User: A tyrosine stands out on a strand of my target, a DUF3168 domain-containing protein. What suits the surface around it?

Target: MIRLEVIKNALLGISSNVYHYAAPPNQTPPYIVWGEDGAHDFVAGNKHMEQAYQGTLDLYTTQENDPLMTSIPNALNDTEVAWYLNSVQYEEDTKLIHYEWVFEV

Starting minibinder: MAEVLENRVTFDSDERVFRVRLEVRRGGRVETLEFTLDADDPRIKSGIQLMEAVFERAEELLGEDVRRKAKLPVSR

Predicted complex (target, then binder):
């Protein structure tokens, strides 16, 4: 999908560690994982009227003030991708700070 | 106690504010709470601090303690 490729290219413009669906084992932070949750279609008496994809974009970092916290939304703002920050959590198992954005294309 | 069912935080670079929209459950009712936080606030240096500020402000506006919805997969 061209719209999803725009997200991939925007993220690659600000980081080299960008992965679709899953990062490799032992990937060192910071790294970004993104993926779509499937198509969210408007259906009004037919199959497809309009496509709207929703997905998640996850940043994993050890830095409390990682500049990617702002670089990522800025990159999305330069496209026509709607987004919001859903959560930020410290994950005890991995010792990483995990940012989760939801995007809609 | 109020329970946050959904939180959405965006950044408005022109106004330099975080825009917050929460859905909160109190007494069996769901309410929408909207407010802004100063993006230049020196106490907000990380995403964790931002989320702490969001819930703190929500507590001020609601006049009661606020907690996140229990961490369960959304099942519908």
């Amino acid at each position: 999908m061209i719209r999803l490729e725009v997200i991939k290219n925007a993220l690659l413009g600000i980081s080299s560690n960008v992965y679709h669906y899953a990062a490799p084992p032992n990937q060192t932070p910071p790294y970004i994982v993104w993926g779509e949750d499937g198509a969210h279609d408007f259906v009004a008496g037919n199959k497809h009227m309009e496509q709207a994809y929703q997905g998640t974009l996850d940043l994993y970092t050890t830095q409390e003030n990682d500049p990617l916290m702002t670089s990522i939304p800025n990159a999305l703002n330069d496209t026509e991708v709607a987004w919001y920050l859903n959560s930020v959590q410290y994950e005890e198992d991995t010792k990483l700070i995990h940012y989760e954005w939801v995007f809609e294309v | 106690m109020a329970e946050v069912l959904e939180n959405r935080v965006t950044f408005d670079s022109d106004e330099r504010v975080f825009r917050v929209r929460l859905e909160v459950r109190r007494g069996g009712r769901v309410e929408t709470l909207e407010f802004t936080l100063d993006a230049d606030d020196p106490r907000i240096k990380s995403g964790i601090q931002l989320m702490e500020a969001v819930f703190e402000r929500a507590e001020e506006l609601l006049g009661e303690d606020v907690r996140r919805k229990a961490k369960l997969p959304v099942s519908r």

Advisor: That is the target's Y84, in a site made mostly of strands. Every structure and binding outcome here is computed, and none has been checked by experiment.

User: What does S46T/I48L do to the binder?

Advisor: It is predicted to bind far better and becomes the reference. The starting binder has no reliable placement. Now its loop residue T46 rests against target E64, while L48, in its first helix, nestles against target V88, Q89 and I97. Leucine may fit this largely nonpolar patch better than isoleucine, but threonine's added methyl could also contribute.

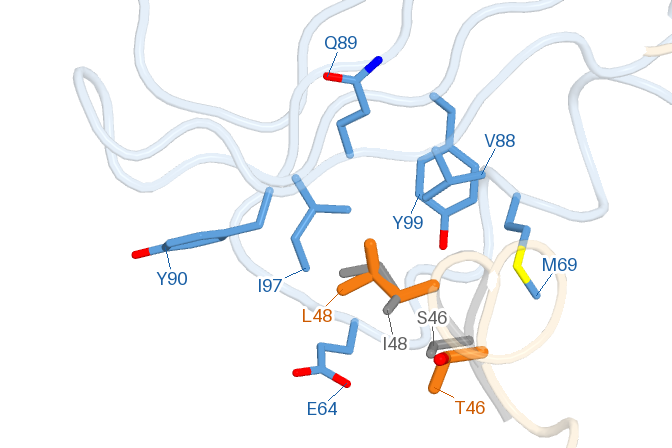
S46T/I48L near target E64, V88, Q89 and I97, with old side chains gray, new ones orange and target residues blue. These views use one predicted model apiece and draw its polar contacts as dashes; the text follows the consensus of the predictions, so the two can differ.

User: What about K45R/M51F?

Advisor: Predicted binding is far weaker. In the reference, binder K45 grazes target N65 and M69 from a loop, and helical M51 lies against target L85, S87 and V88. This design has no dependable pose, perhaps because a rigid ring cannot fit where flexible methionine does.

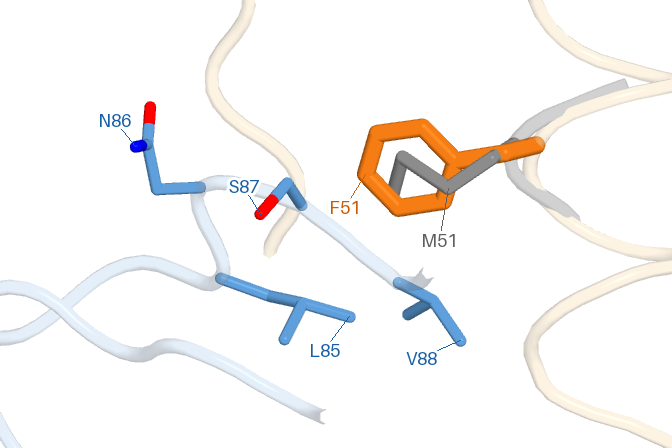
M51F beside target L85, S87 and V88.

User: And R8T/R76A?

Advisor: This pair is expected to hurt badly, leaving the placement uncertain. Binder R8, on the first strand, leans on target Y84, whereas terminal R76 has no lasting partner. Threonine may be too short to cover the ring.

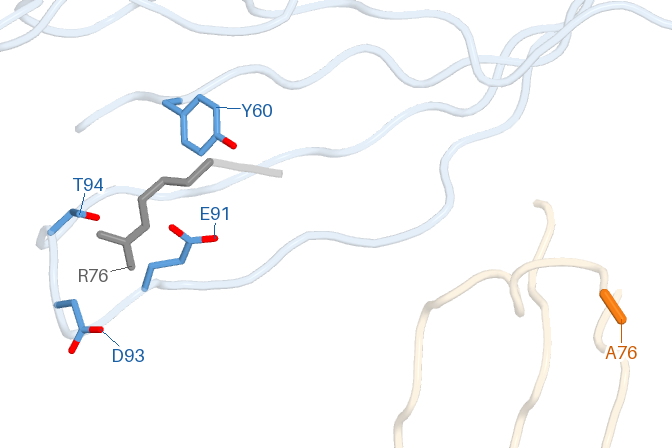
R76A overlaid on the reference pose, near target Y60, E91 and D93.

User: How does L48N/S75V fare?

Advisor: It is predicted to bind far worse, with no clear docking position. The binder's loop residue S75 has no regular contact to lose, so suspicion falls on putting polar asparagine against target V88 and I97.

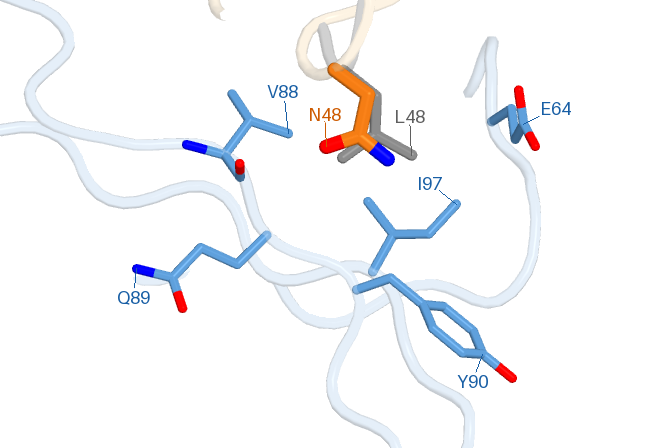
L48N overlaid on the reference pose, near target V88, Q89 and I97.

User: What happens with R68Y/S75W?

Advisor: These mutations are predicted to destabilize the complex greatly. Binder R68, in a loop, only brushes target S87, V88 and Q89, and S75 holds nothing steadily. Such light contacts do not explain the result.

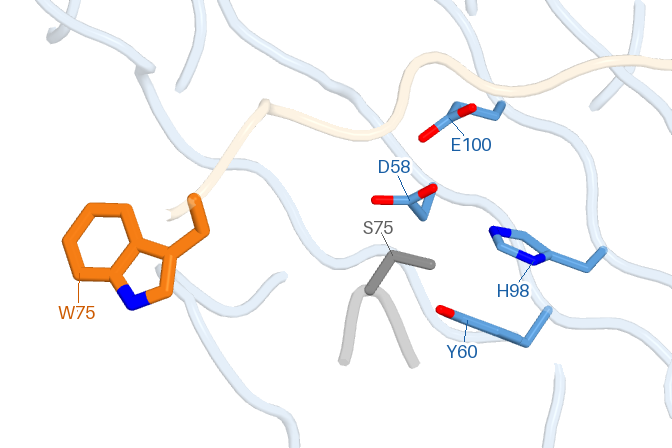
S75W overlaid on the reference pose, near target D58, Y60 and H98.

User: And V9I/L48F?

Advisor: Predicted binding is much weaker, and no convincing pose emerges. The binder's strand residue V9 forms a backbone-to-backbone hydrogen bond with target L85. Isoleucine could in principle keep that bond, so phenylalanine crowding the leucine's patch seems the likelier problem.

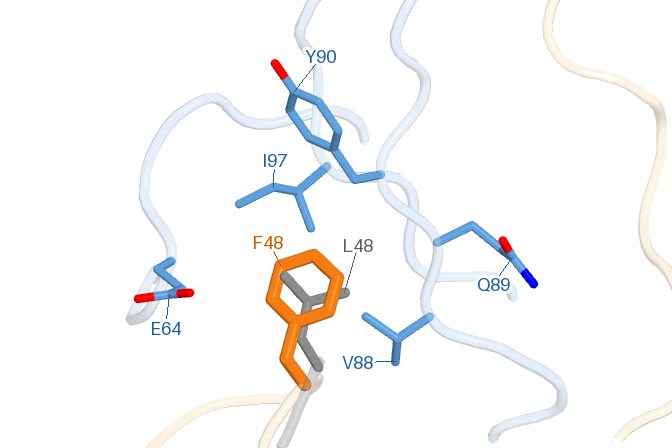
L48F beside target V88, Q89 and I97.

User: What does K71V/R76Q do?

Advisor: It is expected to hurt severely. The binder's loop residue K71 forms a salt bridge with target E100, which uncharged valine cannot replace. That loss may be why the design finds no reliable position.

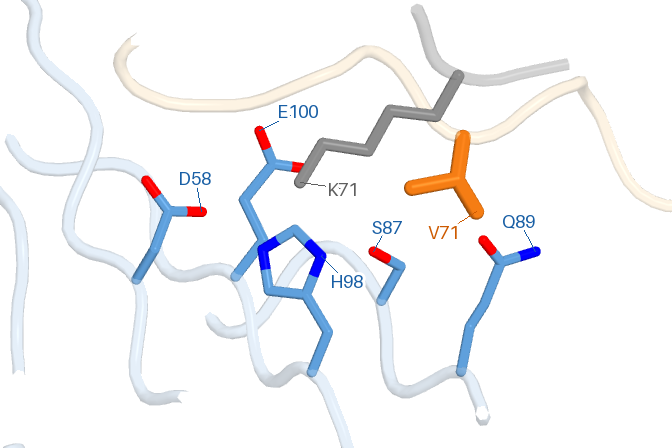
K71V near target D58, H98 and E100.

User: How about L48F/R68I?

Advisor: The design is predicted to bind far worse and has no settled pose. Both replaced binder residues meet target V88 and Q89, R68 only lightly. A second setback involving L48F suggests that hydrophobicity alone is insufficient there.

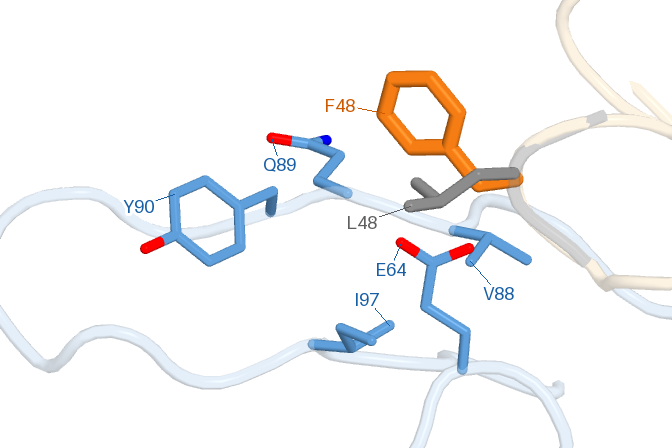
L48F overlaid on the reference pose, near target V88, Q89 and I97.

User: And L48A/K71R?

Advisor: Predicted binding is far weaker, with the placement unresolved. Arginine retains the positive charge that pairs with target E100, though its shape differs. Alanine removes most of the side chain covering target V88 and I97, plausibly the greater loss.

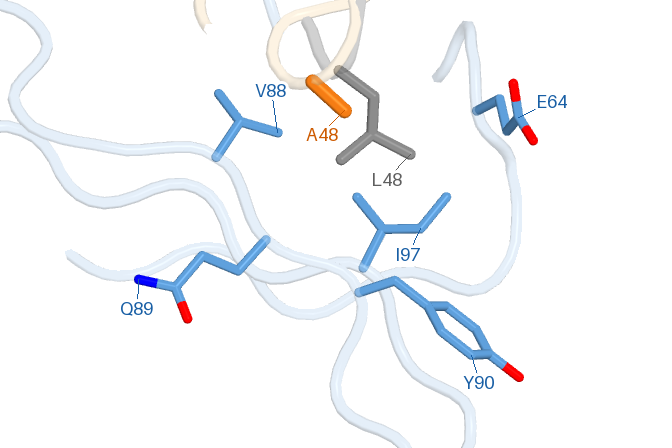
L48A overlaid on the reference pose, near target V88, Q89 and I97.

User: What of N7D/L48A?

Advisor: This combination is predicted to destabilize the complex sharply. Besides trimming the leucine, it alters the binder's strand residue N7, which hydrogen-bonds to the backbone of target N86. Aspartate lacks asparagine's side-chain donor, so either mutation could account for the uncertain pose.

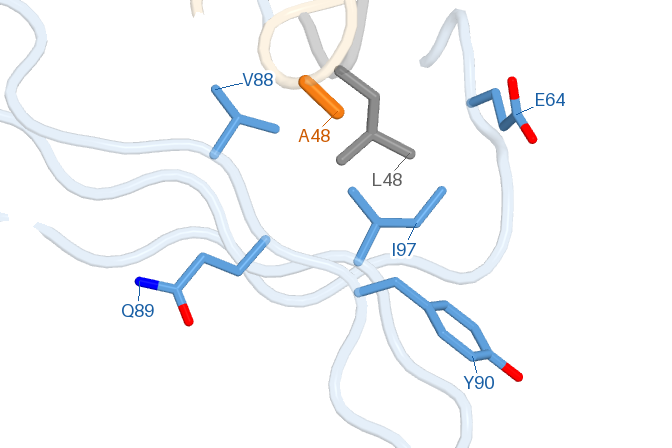
L48A overlaid on the reference pose, with target E64, V88 and I97.

User: And N7K/K71I?

Advisor: It is predicted to bind much worse, without a trustworthy pose. Lysine may not reproduce the bond to target N86, and isoleucine cannot form a salt bridge with target E100. Their effects cannot be separated.

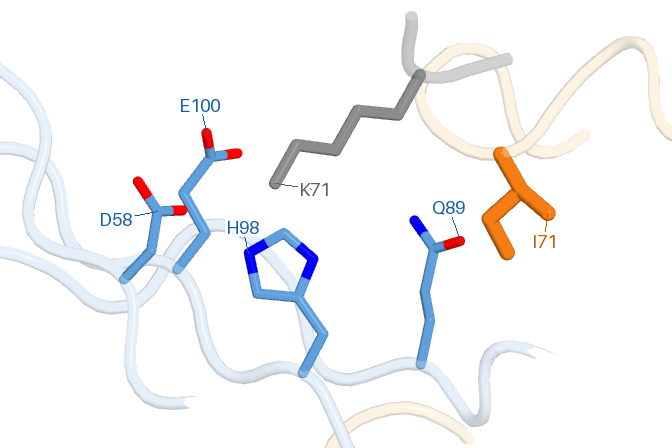
K71I overlaid on the reference pose, near target H98 and E100.

User: What does L50F/S75K give?

Advisor: Much weaker predicted binding. The binder's helical L50 only skims target L85, and S75 has no steady partner, so contacts say little about why the pose becomes unclear. A bulky ring might disturb the helix's own packing.

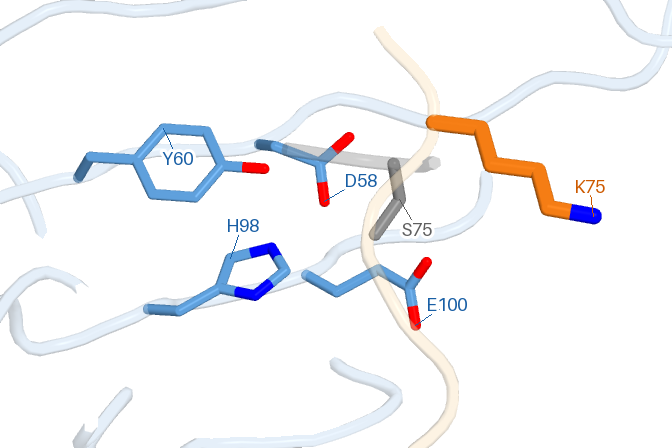
S75K near target D58, Y60 and E100.

User: How does G47R/R68P compare?

Advisor: It is expected to hurt greatly, leaving no well-defined complex. The binder's helical G47 lightly meets target E64, M69, V88 and Y99, where arginine may lack room. Proline could also distort the binder loop beside target Q89.

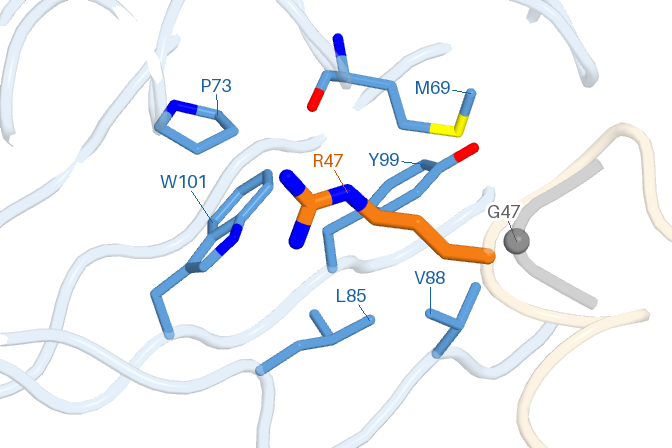
G47R overlaid on the reference pose, near target M69, V88 and Y99.

User: And R8Y/M51I?

Advisor: This design is predicted to bind far worse, and its placement is doubtful. It changes the binder's packing against both target Y84 and target L85, S87 and V88. Long, flexible side chains may follow this strand better than aromatic or branched replacements.

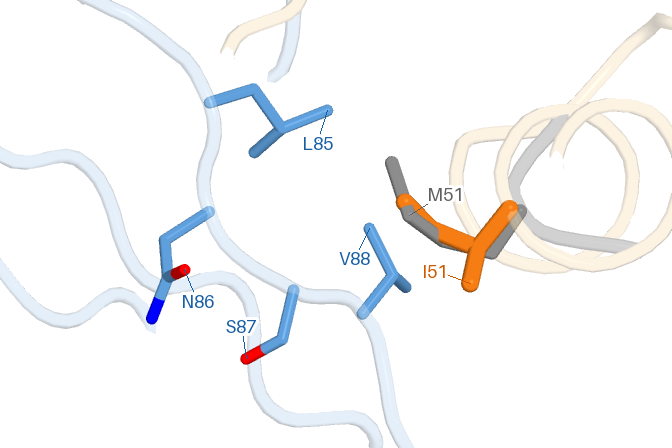
M51I overlaid on the reference pose, near target L85, S87 and V88.

User: What about E6D/L50I?

Advisor: Predicted binding is stronger, making this the new reference. On the binder's first strand, D6 brushes target Y84 just as E6 does, while helical I50 gives up leucine's faint contact with target L85. These contacts do not explain the gain.

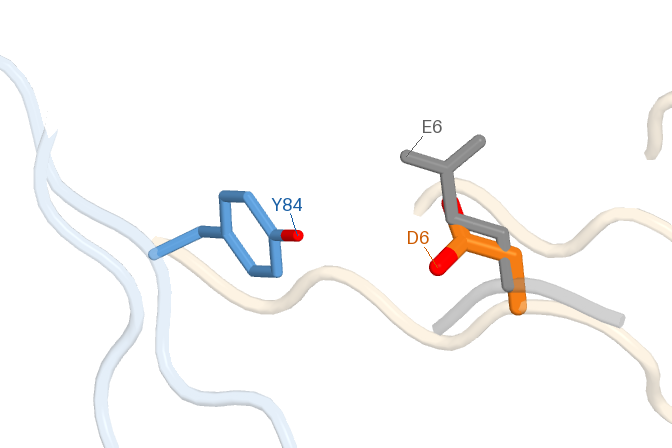
E6D beside target Y84.

User: And K45R/A70P?

Advisor: The pair is predicted to stabilize the complex, and both mutations join the reference. Binder R45 grazes target N65 and M69 as lysine does, and position 70 still has no steady contact. Elsewhere, binder R76 now rests on target Y21, possibly because proline stiffens the loop leading to it. Arginine's acceptance here also points toward M51F in the earlier pairing, although the backgrounds differ.

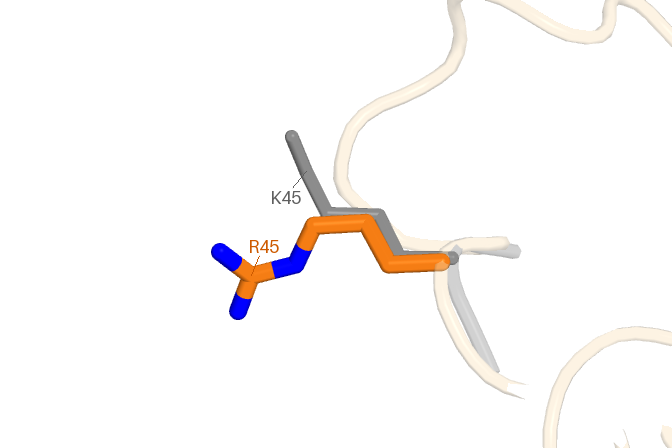
K45R, with no target residue close enough to be drawn.

User: What does Q49E/P73K do?

Advisor: Predicted binding is about the same, so the reference stays. Neither binder position, 49 in the helix or 73 in a loop, steadily touches the target before or after. Binder R76 loses its contact with target Y21, which suggests that contact is dispensable.

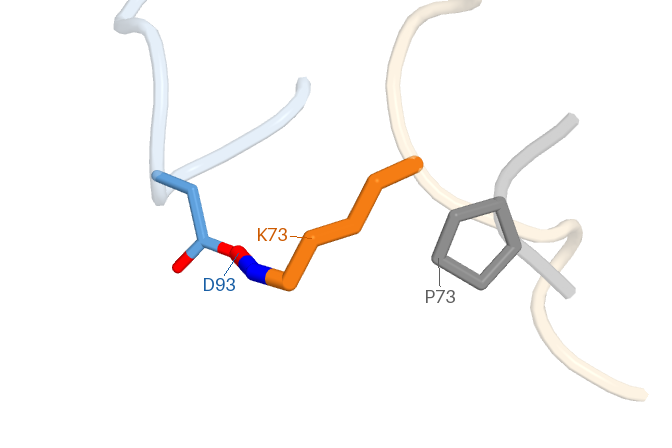
P73K near target D93, with the earlier binder overlaid on the new pose.

User: Which design is best overall, and what does this target want?

Advisor: The best carries E6D/K45R/S46T/I48L/L50I/A70P. It has a confidently modelled interface and is predicted to bind far better than the start.

Its sequence: MAEVLDNRVTFDSDERVFRVRLEVRRGGRVETLEFTLDADDPRIRTGLQIMEAVFERAEELLGEDVRRKPKLPVSR

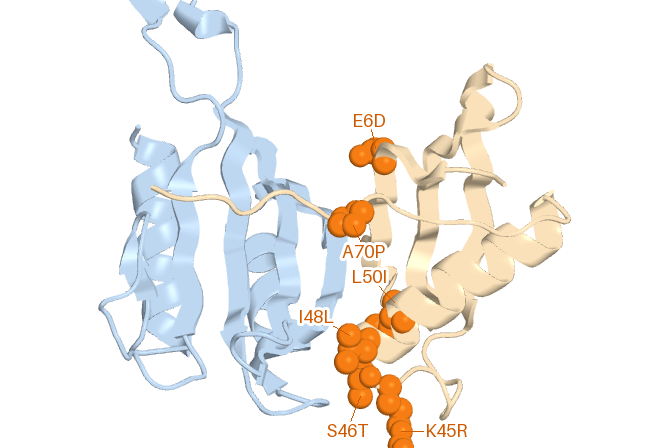
The whole final complex, with the target pale blue, the binder pale orange and side chains that differ from the start as orange spheres.

The predictions favor a binder strand and helix meeting the target's strand from Y84 to Q89. On the binder strand, N7 hydrogen-bonds to the backbone of target N86, V9 pairs its backbone with target L85, and R8 and T10 cover target Y84.

Around the binder helix, they favor threonine at 46 against target E64 and N65, and glycine at 47, whose backbone hydrogen-bonds to target Y99. Leucine at 48 and flexible methionine at 51 supply nonpolar packing around target V88. In the binder's loop, positively charged K71 pairs with target E100.

The predictions argue against small, polar or aromatic replacements at binder position 48, rings or branching at 8 and 51, bulk at 47 and 50, charge at 7, and loss of charge at 71. Every design replacing binder R68 also fares poorly, despite its light contacts. Because all mutations come in pairs, each single-position preference remains an inference.